# Designing a minibinder against a cysteine hydrolase

The chemical problem at this site is how to grip a surface of mixed character. One helix of the target, a cysteine hydrolase, presents aliphatic side chains and glycines among lysines and amides, while a neighbouring loop offers a proline, an alanine and exposed backbone. A binder must bury nonpolar surface without stranding polar groups away from water.

The target sequence: MKKSALLIIDVQNGMFLEENPVFNDKLVIGNILQLIGNAKSNNVPVIYIQHNAPLGKMLEPGTKAWEIHPAITPAKRDTVIQKTTPDAFYKTNLQEVLQKLPIEHLIIAGIQSDVCVDTTCRNAYSLGYEITLVTDAHSTWDSGKLTAQQIINHHNQVLRWFADTQETKDIIFH

The starting 72-residue minibinder: SENDEKYKNMLKEYKERAEKVEKKIKEDPDNKEYKKELKKLKFIIAILKVIPVFPEEQAKWFLKFIEEIEKE

All structures and outcomes here are computed predictions, and none has been checked by experiment. Each round mutates the parent, meaning the best design so far. Mutations are always in the binder, whose second and third helices face the target.

## The target helix and its neighbouring loop

Round 1 changes tryptophan 61 to threonine, phenylalanine 62 to tryptophan and glutamate 68 to aspartate. In the parent, Trp61 rests on target Pro70, Phe62 meets target Leu33 and Ala71, and Glu68 grazes target Lys26. Adding these mutations is predicted to make binding far weaker. No reliable pose emerges. The larger ring at 62 may crowd the interface, but the three effects cannot be separated.

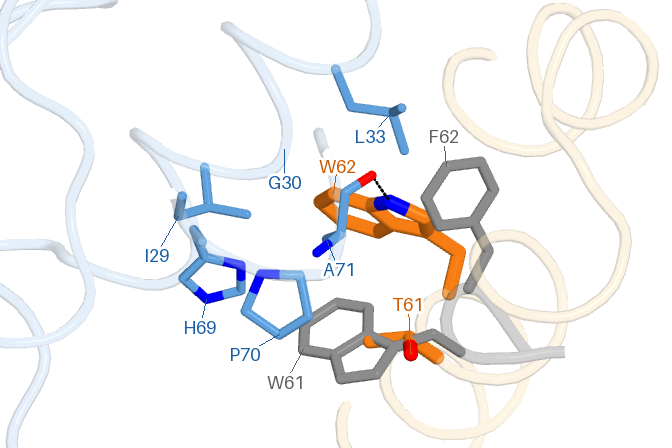
Phenylalanine 62 to tryptophan and tryptophan 61 to threonine near target Leu33, Pro70 and Ala71, with old side chains gray, new ones orange and target residues blue. Here and below, any dashes link polar atoms that lie close in one sampled model; the text follows the consensus of the predictions, so the two can differ.

Round 2 changes phenylalanine 65 to tyrosine, at a ring that lies against target Lys26, Ile29, Gly30 and Leu33. The change decreases predicted affinity. Tyr65 hydrogen-bonds to the backbone of target Lys26 and Gly30 but loses Ile29. Helical backbone groups already have partners, so the new bonds may not repay the cost of taking a hydroxyl out of water.

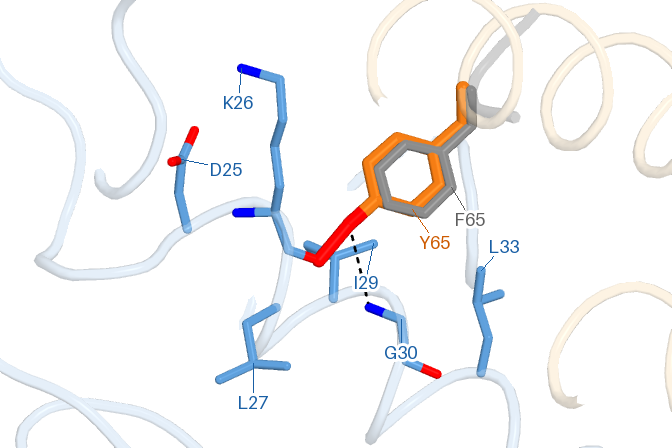
Phenylalanine 65 to tyrosine, with target Lys26, Ile29, Gly30 and Leu33.

Round 3 changes valine 50 to isoleucine, where the valine sits against target Gln34 and Gly37. In the prediction, this variant looks like a worse binder than the parent. Ile50 keeps Gly37 but trades Gln34 for Leu33, suggesting that one extra carbon disturbs a close fit.

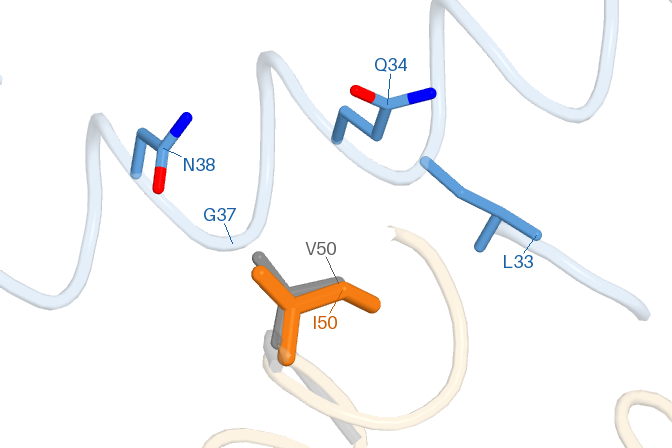
Valine 50 to isoleucine, with target Leu33, Gln34 and Gly37.

Round 4 combines phenylalanine 65 to valine, glutamate 68 to arginine and glutamate 72 to phenylalanine. All three original residues reach target Lys26, Glu68 only faintly and Glu72 through a salt bridge. Together, the mutations should make modelled binding much weaker. The complex has no dependable pose. Shrinking the ring and removing negative charge beside a lysine are both plausible causes.

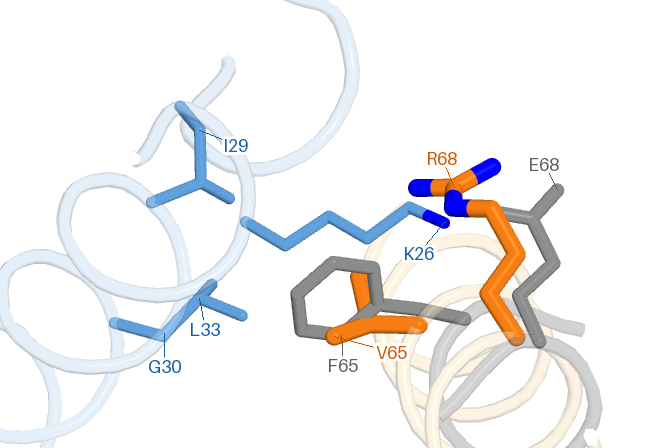
Phenylalanine 65 to valine and glutamate 68 to arginine near target Lys26 and Leu33, with the variant laid onto the parent's pose.

## Around target Leu33

Round 5, still working from the starting design, changes phenylalanine 62 to isoleucine. The ring touches target Leu33 and Ala71. This change greatly increases predicted affinity, and the variant becomes the parent. Ile62 keeps Leu33 and gives up Ala71, so added contact is not the explanation. A smaller aliphatic group probably lets the surrounding surfaces settle together, which would also fit the result with tryptophan in round 1.

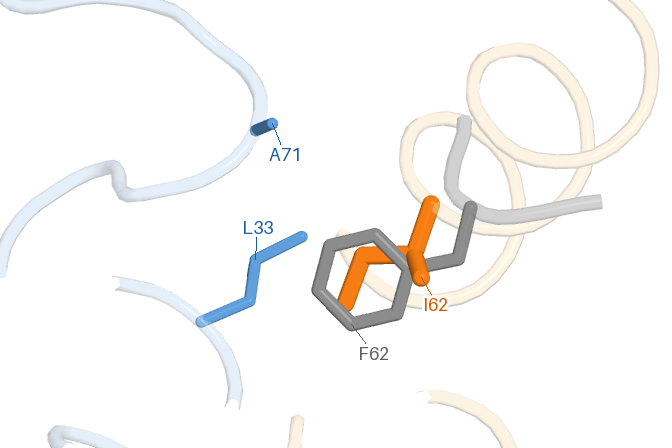
Phenylalanine 62 to isoleucine, with target Leu33 and Ala71.

Round 6 changes phenylalanine 54 to lysine, tryptophan 61 to phenylalanine and phenylalanine 65 to lysine. Phe54, in the loop between the binder's two contacting helices, covers target Ile36 and Gly37. Trp61 meets target Pro70, and Phe65 spans target Lys26 to Leu33. The variant is predicted to be a far worse binder than the parent. Its placement is uncertain, and the likely difficulty is putting charged groups onto nonpolar patches.

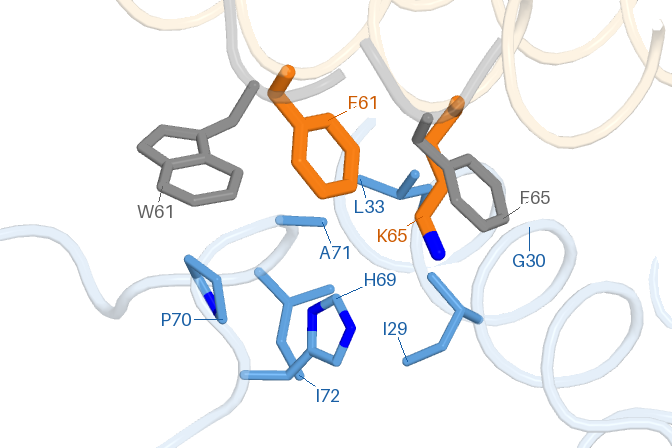
Phenylalanine 65 to lysine and tryptophan 61 to phenylalanine near target Leu33 and Pro70, with the variant laid onto the parent's pose.

Round 7 changes phenylalanine 54 to tyrosine, again at the ring over target Ile36 and Gly37. Adding this mutation is expected to leave binding about the same, so the parent stays. Tyr54 retains both contacts, touches target Leu33 and hydrogen-bonds to its backbone, while binder Phe43 loses target Lys26. The preserved ring seems to do the work, with no net benefit from the hydroxyl.

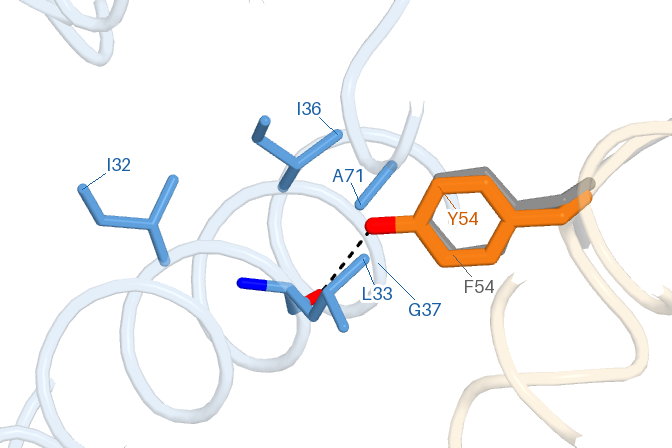
Phenylalanine 54 to tyrosine, with target Leu33, Ile36 and Gly37.

Round 8 pairs tryptophan 61 to serine with phenylalanine 65 to arginine, replacing the rings on target Pro70 and on the stretch from target Lys26 to Leu33. The pair sharply decreases computed affinity. No trustworthy pose results. Arginine probably suits the nonpolar patch poorly and may repel target Lys26, although the serine could contribute too.

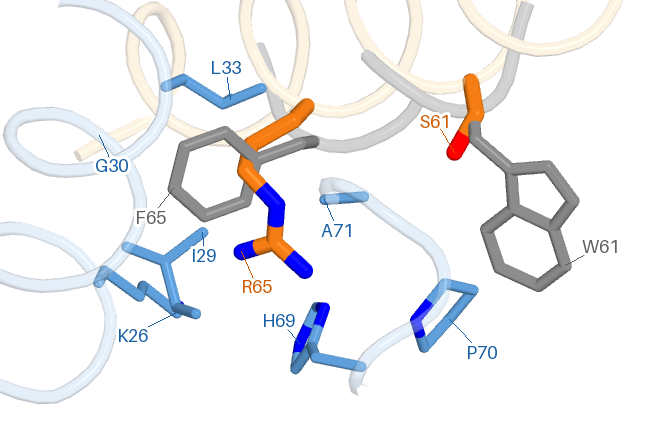
Phenylalanine 65 to arginine and tryptophan 61 to serine, with target Lys26, Leu33 and Pro70.

## The margins of the site

Round 9 changes glutamine 58 to phenylalanine. Gln58 lies against target Ala71 and hydrogen-bonds to its backbone. As modelled, this variant looks like a much worse binder than the parent. Phe58 rests on target Thr73 instead, and binder Phe54 picks up target Leu33. A phenyl ring cannot replace the hydrogen bond, so the target loop probably loses a useful polar anchor.

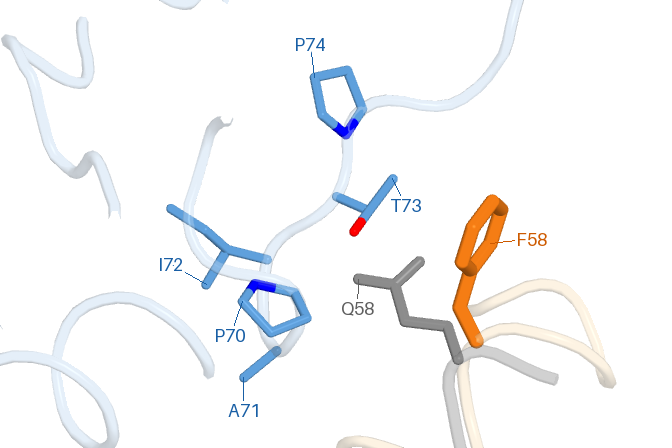
Glutamine 58 to phenylalanine, with target Pro70, Ala71 and Thr73.

Round 10 changes lysine 35 to glutamine, phenylalanine 43 to leucine and alanine 46 to arginine, all in the binder's second helix. Lys35 has no lasting target contact, Phe43 touches target Lys26, Leu27 and Gly30, and Ala46 touches target Gln34. Adding these mutations is predicted to make binding tighter, and all three are carried forward.

Gln35 stays off the target, Leu43 keeps Leu27 and Gly30, and Arg46 hydrogen-bonds to target Asn31 and Gln34. Elsewhere, binder Ile47 reaches target Leu33, and binder Gln58 gains a hydrogen bond to the backbone of target Pro70. The binder may seat better overall, but no single mutation can take the credit.

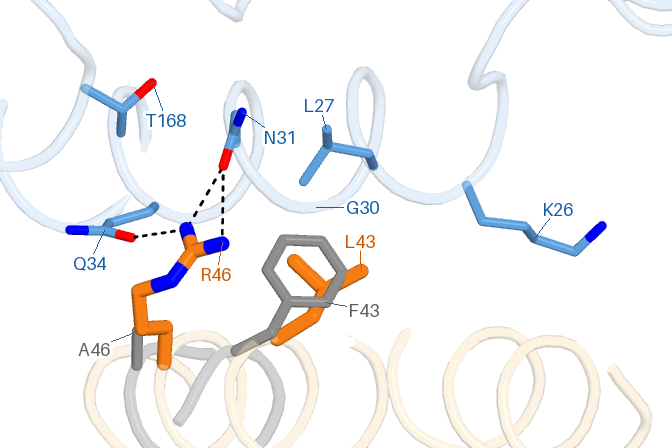
Phenylalanine 43 to leucine and alanine 46 to arginine, with target Leu27, Gly30, Asn31 and Gln34.

Round 11 changes glutamate 72 to isoleucine, at the binder's terminal residue, which forms a salt bridge with target Lys26. The change lowers predicted affinity. Ile72 touches target Lys26 and Leu27 but cannot pair with a charge. Binder Arg46 also loses its bond to target Asn31, and binder Val50 leaves target Gln34, so the cost may include a shift along the interface.

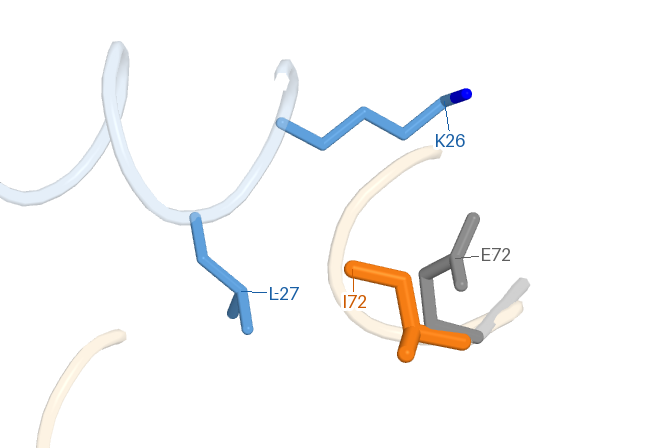
Glutamate 72 to isoleucine beside target Lys26 and Leu27, with the parent laid onto the variant's pose.

Round 12 changes phenylalanine 54 to alanine, glutamate 68 to alanine and isoleucine 69 to valine. Phe54 now covers target Ile36, Gly37 and Lys40, while Ile69 contacts target Lys26 and Glu68 just brushes it. The variant is expected to be a far worse binder than the parent. The prediction settles on no clear pose. Losing the ring removes the most nonpolar surface and is the likeliest cause, though it is not tested alone.

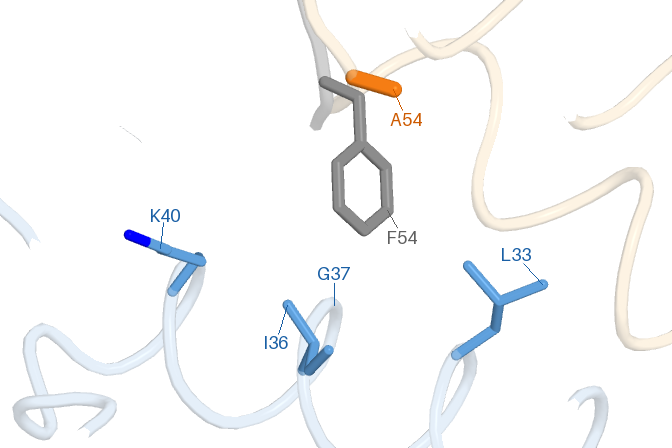
Phenylalanine 54 to alanine, with target Ile36, Gly37 and Lys40.

Round 13 pairs arginine 46 to glutamine with tryptophan 61 to glutamate. Arg46 hydrogen-bonds to target Asn31 and Gln34, and Trp61 leans on target Pro70. Adding both should make computed binding tighter, and this variant becomes the parent. Gln46 still touches Gln34 without those hydrogen bonds, and Glu61 still touches Pro70. The contacts do not explain the gain, but evidently neither the arginine's bonds nor the tryptophan's ring is essential.

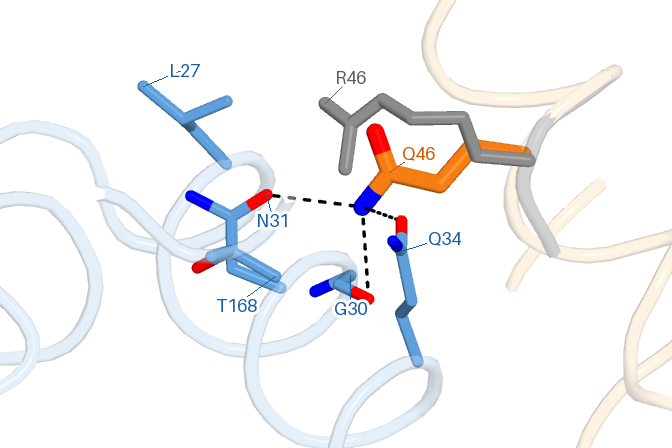
Arginine 46 to glutamine, with target Asn31 and Gln34.

## Along the face of the target helix

Round 14 changes phenylalanine 65 to glycine and glutamate 68 to aspartate. In this parent, Phe65 contacts target Lys26, Ile29, Leu33 and Ala71, and Glu68 only skims Lys26. The pair greatly decreases predicted affinity. Asp68 now rests on Lys26, but Gly65 makes no steady contact, and binder Ile47 and Val50 lose target Leu33 and Gln34, respectively. Glycine probably leaves a cavity and may also loosen the binder's helix.

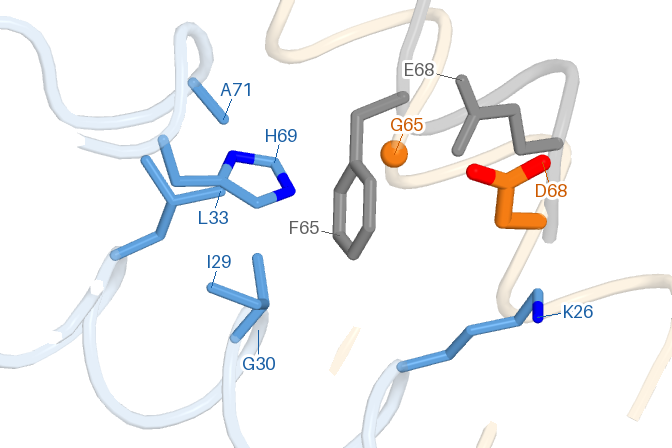
Phenylalanine 65 to glycine and glutamate 68 to aspartate, with target Lys26, Ile29, Leu33 and Ala71.

Round 15 changes valine 50 to serine and valine 53 to tyrosine. Val50 lies against target Gln34 and Gly37, and Val53 against target Lys40. This variant is modelled as a worse binder than the parent. Ser50 makes only glancing contact with target Leu33 and Gln34, while Tyr53 meets target Gly37 and Ser41. Taken with round 3, this suggests that valine's size suits position 50, although the tyrosine may share the blame.

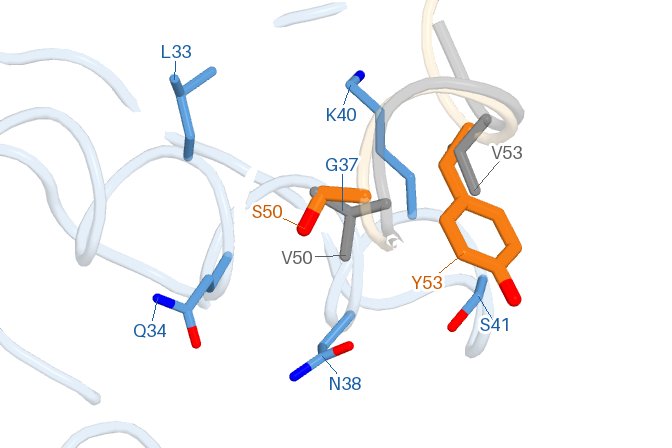
Valine 53 to tyrosine and valine 50 to serine, with target Gln34, Gly37, Lys40 and Ser41.

Round 16 changes glutamine 46 to alanine and isoleucine 62 to phenylalanine, restoring the starting residues where the parent touches target Gln34 and Leu33. Adding these mutations is predicted to make binding far weaker. No convincing pose is found. Round 5 points to the ring at 62 as the likely cause, though alanine may add to the loss.

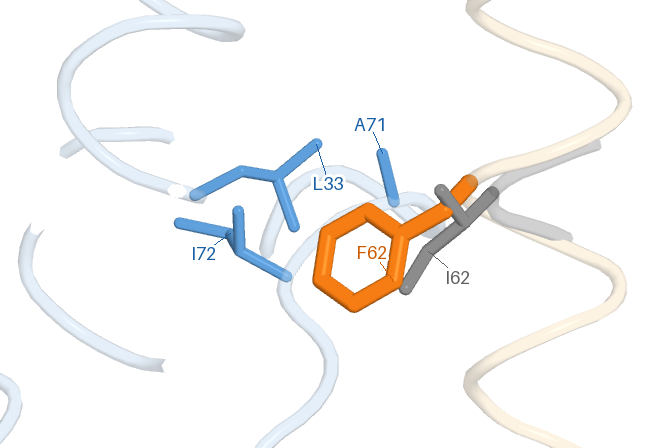
Isoleucine 62 to phenylalanine near target Leu33 and Ala71, with the variant laid onto the parent's pose.

## What the target asks of a binder

The best design is the round 13 variant, which has a confidently modelled interface and is predicted to bind far better than the start. It carries lysine 35 to glutamine, phenylalanine 43 to leucine, alanine 46 to glutamine, tryptophan 61 to glutamate and phenylalanine 62 to isoleucine.

Its sequence: SENDEKYKNMLKEYKERAEKVEKKIKEDPDNKEYQKELKKLKLIIQILKVIPVFPEEQAKEILKFIEEIEKE

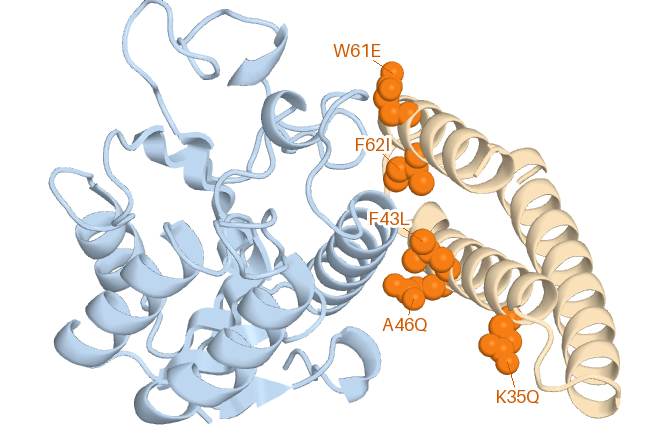
The final complex, with the target pale blue, the binder pale orange and the side chains that differ from the start as orange spheres.

The predictions favor a closely fitted nonpolar core around target Leu33, Gly30 and Gly37. On the binder, that means phenylalanine at 65, phenylalanine or tyrosine at 54, isoleucine at 62 and valine at 50, with Leu43 and Ile47 covering target Gly30.

At the margins, they favor polar side chains: glutamine at binder position 58 to hydrogen-bond with the target loop's backbone, and probably glutamate at 72 near target Lys26, although that salt bridge is not among the final model's contacts. Binder positions 46 and 61 accept glutamine and glutamate, a pair tested only together.

The predictions argue against aromatic rings at binder positions 58 and 62, extra bulk at 50 and a hydroxyl at 65. Charged or small residues at 54 and 65 also fare badly, though always alongside other mutations. On this surface, a new hydrogen bond appears to be no substitute for a nonpolar side chain that fits.